Designing an antibody Fv against a Stigmatella acyl carrier protein

This site on an acyl carrier protein from Stigmatella posed a mixed chemical problem. Exposed helical valines and leucines lay among acidic and basic side chains, beside a polar loop, so a binder had to cover hydrophobic surface while accommodating nearby charges. No binder described here was made or assayed, and all structures and effects on binding are predictions.

Target sequence: MTRDEIRSKVMQIAAEIFELEPEALLGDKHIVDELGATSVLRLEFIVMLERGFKFQFNPEEIEVAQNLNEVVDVVEKLLRGKGS

Starting Fv: VH: DVQLQESGPSLVKPSQTLSLTCSVTGDSVSKSAWSWIRKFPGNRLEYMGYVLYDYPPIYNPSLKSRISITRDTSKNQYYLDLNSVTTEDTATYYCANINRNYWGQGTLVTVSA VL: DIVLTQSPATLSVTPGNSVSLSCRASQSVSKQLHWYQQKSHESPRLLIKFASKRVSGIPSRFSGSGSGTDFTLSINSVETEDFGMYFCQQSGTLLLTFGGGTKLEIK

A model of the two together, with the target as the first chain:
């Protein structure tokens, strides 16, 4: 998958999880402080990412991401590392 | 609109298993986290636990040996089983989706001989 | 798990006066603290999310503050409809917990 495809899918999943309009999903917004993610909601997000990319993520690797741009970076790194 | 509705017995005898059903319309129990909460006669709320996709259920440790929360996606329902009840389990039981702020209206279950 | 201690257990107030309700967490929950009102025979009603964000439709006399371990729900000029139970709830861990509640009653 290209980075643009990864980003599009991450943002689609995030819009559903956070119940936000695409315009309100700015990639530099803090997931907890600005997007309002509870710990349970963050777990839901991780599970939906796994289903959407058909890839099992180490939760610790995703949990370090504090905004959606960082989530895209982590997902891209993990998918490319697997494919090497 | 999303609606949650609790159903089950209003009276359970001590040592039996309390079994409740939450019927969900307008959303899918295969997505999101679906919880059980109870309110005791003294107005104390207790979060009992939840199911989330295929992830293992998360339970309140005080109930861990007695509680089971399961779901049936074909019926769009999820369930509470609480084993070995005592009169201290008398409470109003709510099903809820906390993150989306959906609550059932609650069902009073009395545990009495 | 995180223990939430609410104080006082009961708060008697004359309508028109202002009150503050306290919630203390046993460890930091950052701003992952929410406030509910529950009246007799009703489901809990979410008032404030993430310490200070008032939910749409909640009167402006309700406000929340705090971060970390100490949180306050303030009700400016209490109205008769405000009497009932108030609970804090934390979402900073996968096991959610509620405080013991504060009963707000007429003095």
């Amino acid at each position: 998958m290209t980075r643009d495809e990864i980003r599009s899918k991450v943002m689609q999943i995030a819009a559903e999880i956070f119940e936000l309009e695409p315009e309100a999903l700015l990639g530099d917004k803090h997931i907890v402080d600005e997007l309002g993610a509870t710990s349970v909601l963050r777990l839901e997000f991780i599970v939906m990412l796994e289903r959407g990319f058909k890839f099992q993520f180490n939760p610790e690797e995703i949990e370090v991401a504090q905004n959606l741009n960082e989530v895209v970076d982590v997902v891209e790194k993990l998918l490319r590392g697997k494919g090497s | 609109d999303v609606q949650l509705q609790e159903s089950g017995p209003s009276l359970v005898k001590p040592s039996q298993t309390l079994s409740l059903t939450c019927s969900v319309t307008g959303d899918s129990v295969s997505k999101s986290a679906w919880s059980w909460i109870r309110k005791f006669p003294g107005n104390r709320l207790e979060y009992m636990g939840y199911v989330l996709y295929d992830y293992p259920p998360i339970y309140n440790p005080s109930l861990k040996s007695r509680i089971s929360i399961t779901r049936d996606t074909s019926k769009n329902q999820y369930y509470l089983d609480l084993n070995s009840v005592t009169t201290e389990d008398t409470a109003t039981y709510y099903c809820a989706n906390i993150n989306r702020n959906y609550w059932g209206q609650g069902t009073l279950v009395t545990v009495s001989a | 798990d995180i223990v939430l201690t609410q104080s006082p257990a009961t708060l008697s107030v004359t309508p028109g006066n202002s009150v503050s309700l306290s919630c203390r967490a046993s460890q930091s929950v950052s701003k992952q603290l929410h406030w509910y009102q529950q009246k007799s025979h009703e489901s809990p009603r979410l008032l404030i999310k993430f310490a200070s964000k008032r939910v749409s439709g909640i009167p402006s006399r309700f406000s929340g503050s705090g971060s970390g371990t100490d949180f306050t729900l303030s009700i400016n000029s209490v109205e008769t409809e405000d009497f009932g139970m108030y609970f804090c709830q934390q979402s900073g861990t996968l096991l959610l917990t509620f405080g013991g509640g504060t009963k707000l009653e007429i003095k």

Numbering is sequential along each chain and follows no antibody scheme. Binder residues are marked VH or VL, and unmarked residues belong to the target. At the start, CDR-H2 lay against the helical stretch from V40 to R51, CDR-H3 reached E19 and L41, and VL met the region from G36 to L43. Each candidate was made from the best design so far and compared with it.

VH Y55R + I58L was predicted to strengthen binding. In CDR-H2, the tyrosine had rested on L43, whereas the arginine lay along V47 and formed a salt bridge with E50. Its long aliphatic stem and charged tip probably suited a place where hydrophobic surface adjoined an acid. VH position 58 made no steady contact with either side chain, though its contribution was not tested separately. Both replacements were kept.

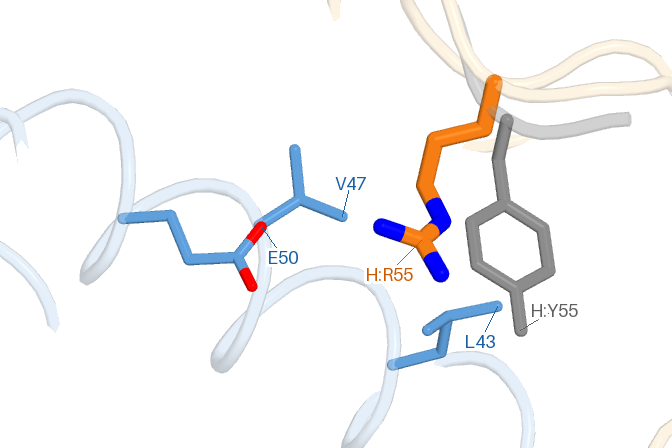
VH Y55R near L43, V47 and E50, with the old side chain gray, the new one orange and target residues blue. Dashes in these pictures mark polar contacts in a single prediction; a bond that most other predictions lack is treated as absent in the text.

With VH L52F + Y53V and VL H34L, predicted affinity decreased. The phenylalanine added V47 to the leucine's contacts with L43 and E44, but the neighboring valine met only R51, giving up the tyrosine's cover of V47 and M48. VL position 34 lost a marginal contact with T38, and VL F50 slipped off A37 and T38. These losses may have outweighed the added packing.

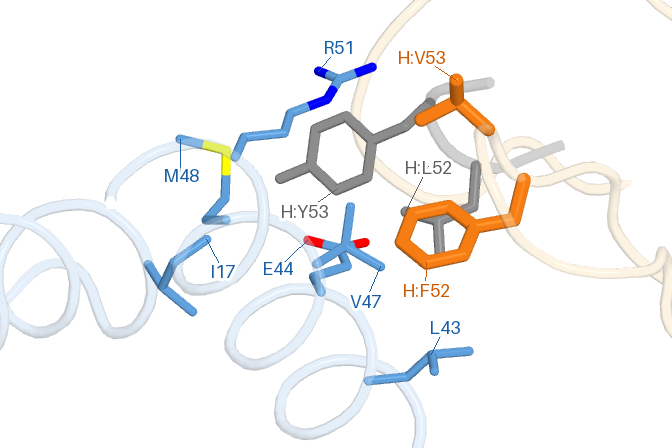
VH L52F + Y53V with L43, E44, V47, M48 and R51.

VH S32G + R55Y + Y102E made the modelled interaction weaker. The restored tyrosine packed against L43 and V47, but offered E50 a hydrogen bond in place of a salt bridge. The new glutamate made no steady contact, the glycine only grazed E44, and VH R100 lost a salt bridge to E44. Making the binder more negative plausibly suited this acidic surface poorly.

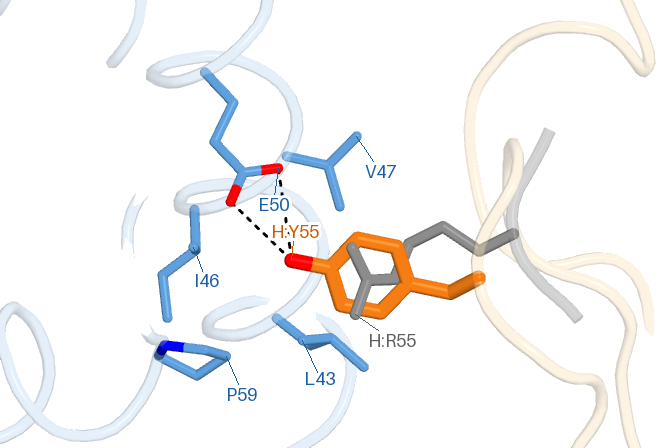
VH R55Y with L43, V47 and E50.

Predicted affinity increased with VH L52F + N99S and VL V29I. The phenylalanine again reached V47, this time with VH Y53 still beside it. In CDR-H3, serine retained the asparagine's contact with L41 but not its hydrogen bond to T38, while VH S32 gained a hydrogen bond to E44. VL position 29 had no steady target contact. Broader aromatic cover of the helix was a likely benefit, and all three replacements were carried forward.

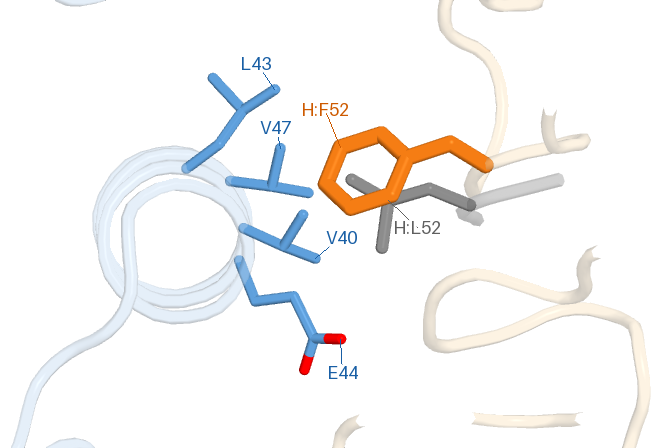
VH L52F with V40, L43, E44 and V47.

VH A33Y + S99R + R100N was predicted to be strongly deleterious. The new arginine took over the salt bridges to E19 and E44 and the hydrogen bond to the I17 backbone from VH R100, whose replacement scarcely reached E19. The tyrosine packed against V40. The contacts did not explain so large a loss, although the added bulk may have been hard to accommodate.

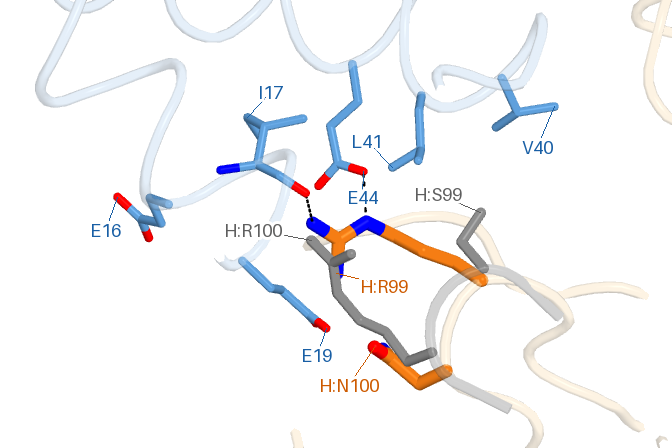
VH S99R + R100N with I17, E19, L41 and E44.

VH S32H + S99A left predicted affinity about the same. In CDR-H1, histidine preserved the serine's hydrogen bond to E44 and added some packing. Alanine met L41 just as serine had, suggesting that the hydroxyl at VH position 99 was dispensable. The best design so far was retained.

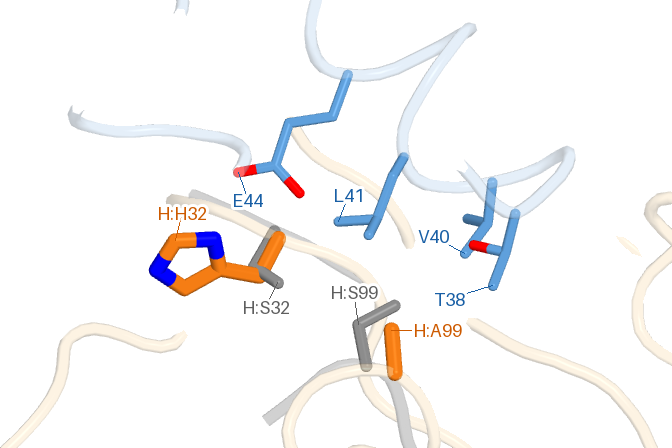
VH S32H + S99A with V40, L41 and E44.

The modelled interaction became much weaker with VH R100K and VL S91N. Lysine held none of the arginine's contacts with I17, E19 or E44. In CDR-L3, asparagine stayed against T38 but kept only part of the backbone hydrogen bonding to S39. VH S99 also left L41. Two polar regions were disturbed at once, so the cost could not be assigned to either replacement.

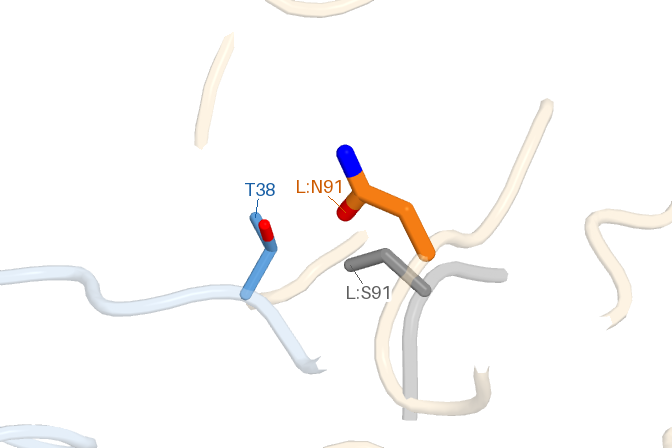
VL S91N beside T38.

VH F52L and VL Q32N together were predicted to weaken binding. Leucine no longer reached V47, and the shorter amide in CDR-L1 lost the glutamine's hydrogen bond to the A37 backbone. Each replacement preserved the general chemistry of its position, so insufficient reach was a reasonable explanation for both contact losses.

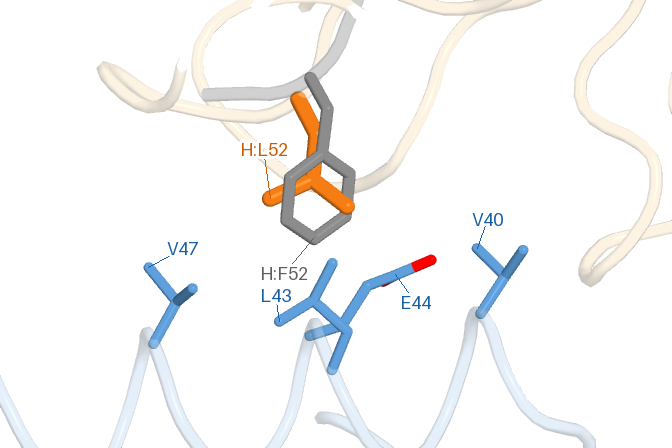
VH F52L with V40, L43, E44 and V47.

VH S32Y + Y53V was predicted to be neutral. Valine gave up the tyrosine's packing on E44, V47 and M48 and barely reached R51. However, the new tyrosine at VH position 32 packed against E44 and hydrogen bonded to E16, while VH K31 regained a salt bridge to E16. These CDR-H1 gains may have offset the loss in CDR-H2. The pair was not adopted.

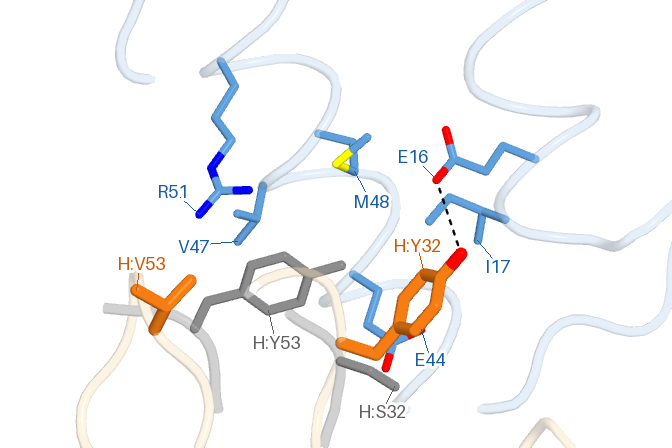
VH S32Y + Y53V with E16, E44, V47, M48 and R51.

Predicted affinity fell sharply with VH S32E + F52I + S99I. Glutamate put a negative charge against E44, where serine had made a hydrogen bond, and VH R100 lost its salt bridge to that acid. Isoleucine at VH position 52 missed V47, while the one at 99 added contact with V40. Charge repulsion and poorer helix coverage probably both contributed.

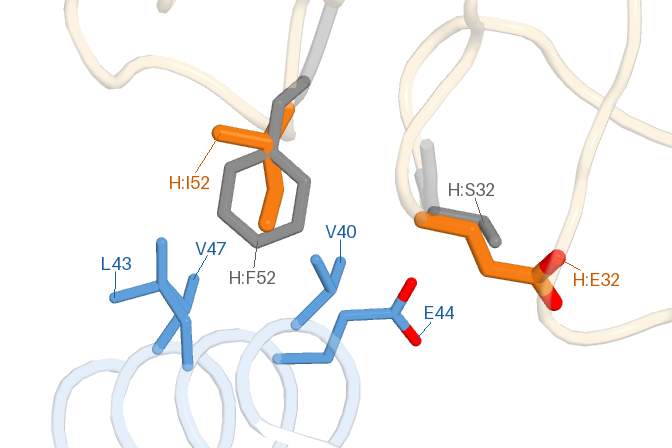
VH S32E + F52I with L43, E44 and V47.

With VL H34S + G92L, the modelled interaction grew stronger. Serine dropped the histidine's faint contact with T38, and the backbone at VL position 92 hydrogen bonded to R42 instead of S39. Nearby, VL S30 gained a hydrogen bond to D33 and VL Q32 one to the V32 backbone, while VH Y53 took over from VH S32 in bonding to E44. The leucine showed no packing of its own, so the benefit may have come from a shift in how the loops sat. Both replacements entered the best design so far.

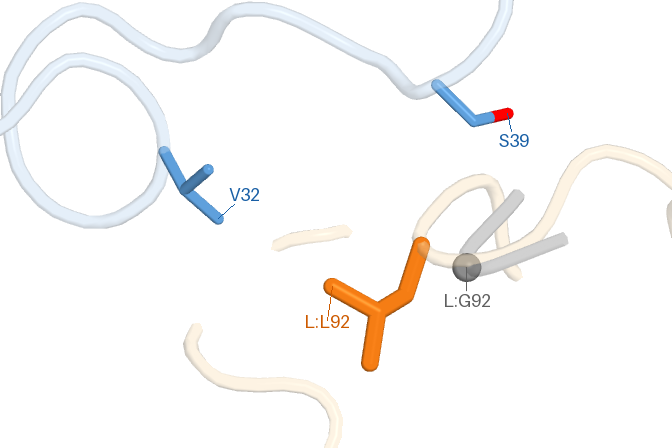
VL G92L with V32 and S39.

VH S32K + S99W and VL K31H were predicted to weaken binding greatly. Tryptophan packed against V40 and L41, which serine by now only brushed, and lysine lay against E44 without forming a salt bridge. Histidine lost a marginal contact with D33. VH Y53 came away from E44 and VL Q32 lost its bond to V32, suggesting that the larger side chains displaced useful contacts.

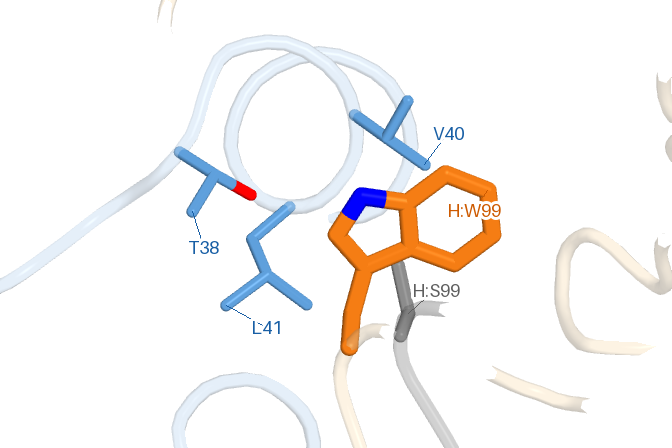
VH S99W with T38, V40 and L41.

For VH R100K and VL S91L, predicted affinity was essentially unchanged, and the pair was not kept. Lysine again lost the salt bridges to E19 and E44, but leucine preserved the serine's packing on T38 and backbone hydrogen bonds to S39. Those salt bridges therefore seemed dispensable here, unless the leucine compensated. The earlier loss with lysine may have owed more to VL S91N, although the background also differed.

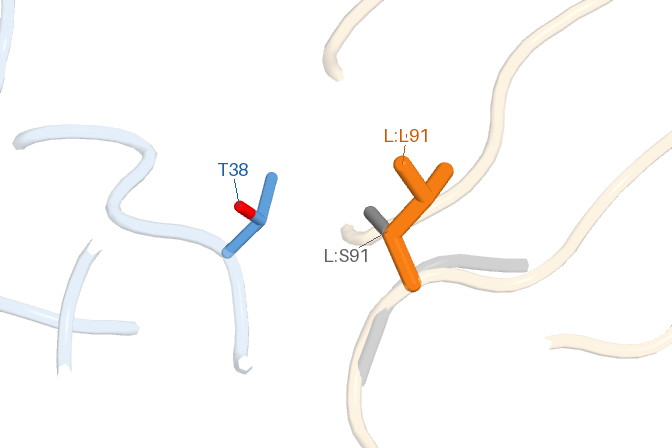
VL S91L beside T38.

VL S91A + L94Y was predicted to be deleterious. Alanine maintained the contacts with T38 and S39. Tyrosine gained a hydrogen bond to E63, but lost the leucine's packing on V40 and L43 and its backbone hydrogen bond to S39. An outlying polar contact was probably a poor exchange for that close fit.

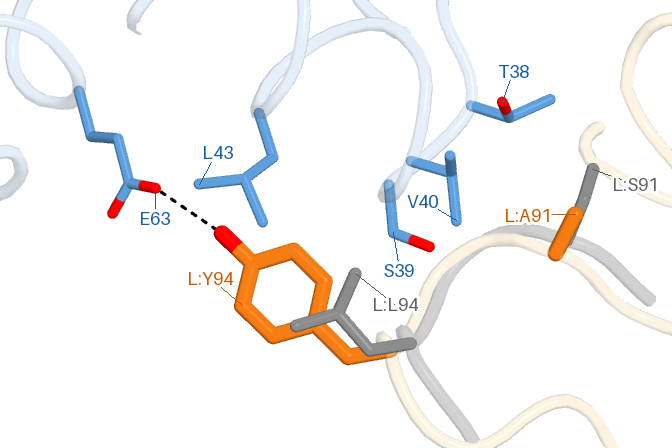
VL S91A + L94Y with T38, S39, V40, L43 and E63.

VH F52Y and VL L96F had little effect on the modelled interaction. Tyrosine covered L43, E44 and V47 as phenylalanine had, consistent with either ring being suitable. The new CDR-L3 phenylalanine reached V40, and VH Y50 gained packing on V40 and L43, but VH Y53 lost E44 and V47. Gains and losses apparently balanced, and neither replacement was retained.

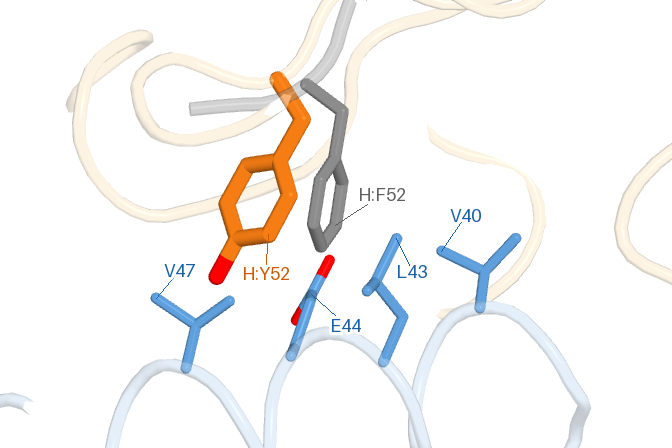
VH F52Y with V40, L43, E44 and V47.

VH Y53E + S99N and VL L94I produced a large decrease in predicted affinity. Glutamate formed a salt bridge with R51 but abandoned the tyrosine's contacts with E44, V47 and M48. Isoleucine lost L43 and the backbone hydrogen bond to S39. Asparagine gained packing and a hydrogen bond to E44, yet the new polar contacts apparently could not repay the uncovered hydrophobic surface.

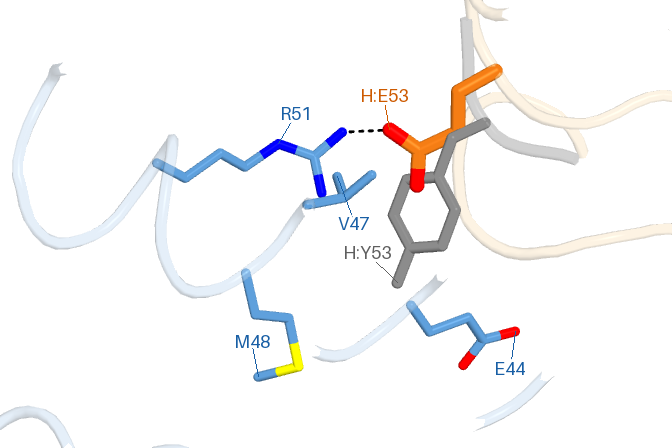
VH Y53E with E44, V47, M48 and R51.

The modelled interaction weakened with VH S99F + R100H. Phenylalanine packed against V40 and L41, while histidine met L41 and replaced the salt bridges to E19 and E44 with hydrogen bonds. Since losing those bridges had been tolerated once, bulk at VH position 99 was a plausible cause, though the contacts did not settle it.

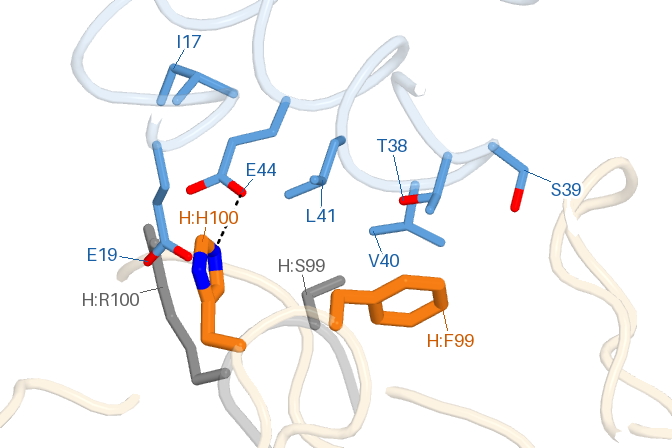
VH S99F + R100H with E19, V40, L41 and E44.

The best design overall combined VH L52F + Y55R + I58L + N99S with VL V29I + H34S + G92L. Its predicted binding was far stronger than that of the starting Fv, and its interface was modelled with confidence.

Final Fv: VH: DVQLQESGPSLVKPSQTLSLTCSVTGDSVSKSAWSWIRKFPGNRLEYMGYVFYDRPPLYNPSLKSRISITRDTSKNQYYLDLNSVTTEDTATYYCANISRNYWGQGTLVTVSA VL: DIVLTQSPATLSVTPGNSVSLSCRASQSISKQLSWYQQKSHESPRLLIKFASKRVSGIPSRFSGSGSGTDFTLSINSVETEDFGMYFCQQSLTLLLTFGGGTKLEIK

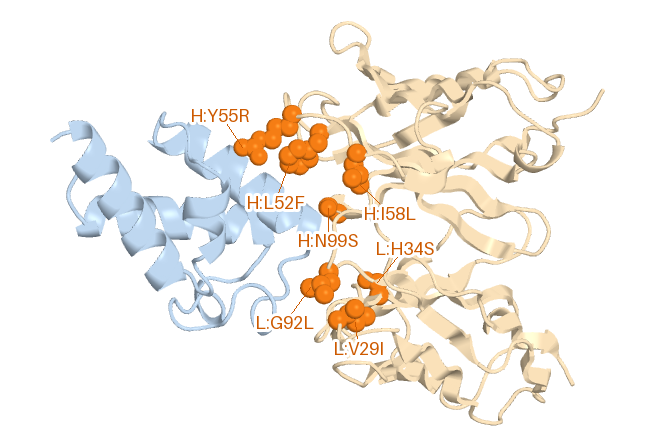
The final complex, with the target pale blue, the binder pale orange and side chains that differ from the start shown as orange spheres.

Because replacements were always tried in groups, the preferences of individual positions remained inferences. On the helix, the predictions favored an aromatic ring at VH 52 spanning L43, E44 and V47, and tyrosine at VH 53 covering V47 and M48, though valine there was tolerated alongside VH S32Y. At the helix's charged edge, VH D54 paired with R51, and arginine was favored at VH 55 to reach E50. VH R100 paired with E19 and E44, but was not always required.

On the VL side, the predictions favored glutamine at 32 to reach the backbone of V32 and A37, with VL S30 and VL F50 meeting the same loop. They also favored a CDR-L3 that kept its backbone hydrogen bonds to S39 and R42, with serine or leucine at VL 91 and leucine at VL 94 against V40 and L43. VH 99 fared best as serine or alanine, since every candidate that enlarged it lost predicted affinity despite added contacts. The predictions argued against bulk there, against new acidic side chains near E44, and against trading hydrophobic cover of the helix for isolated polar contacts.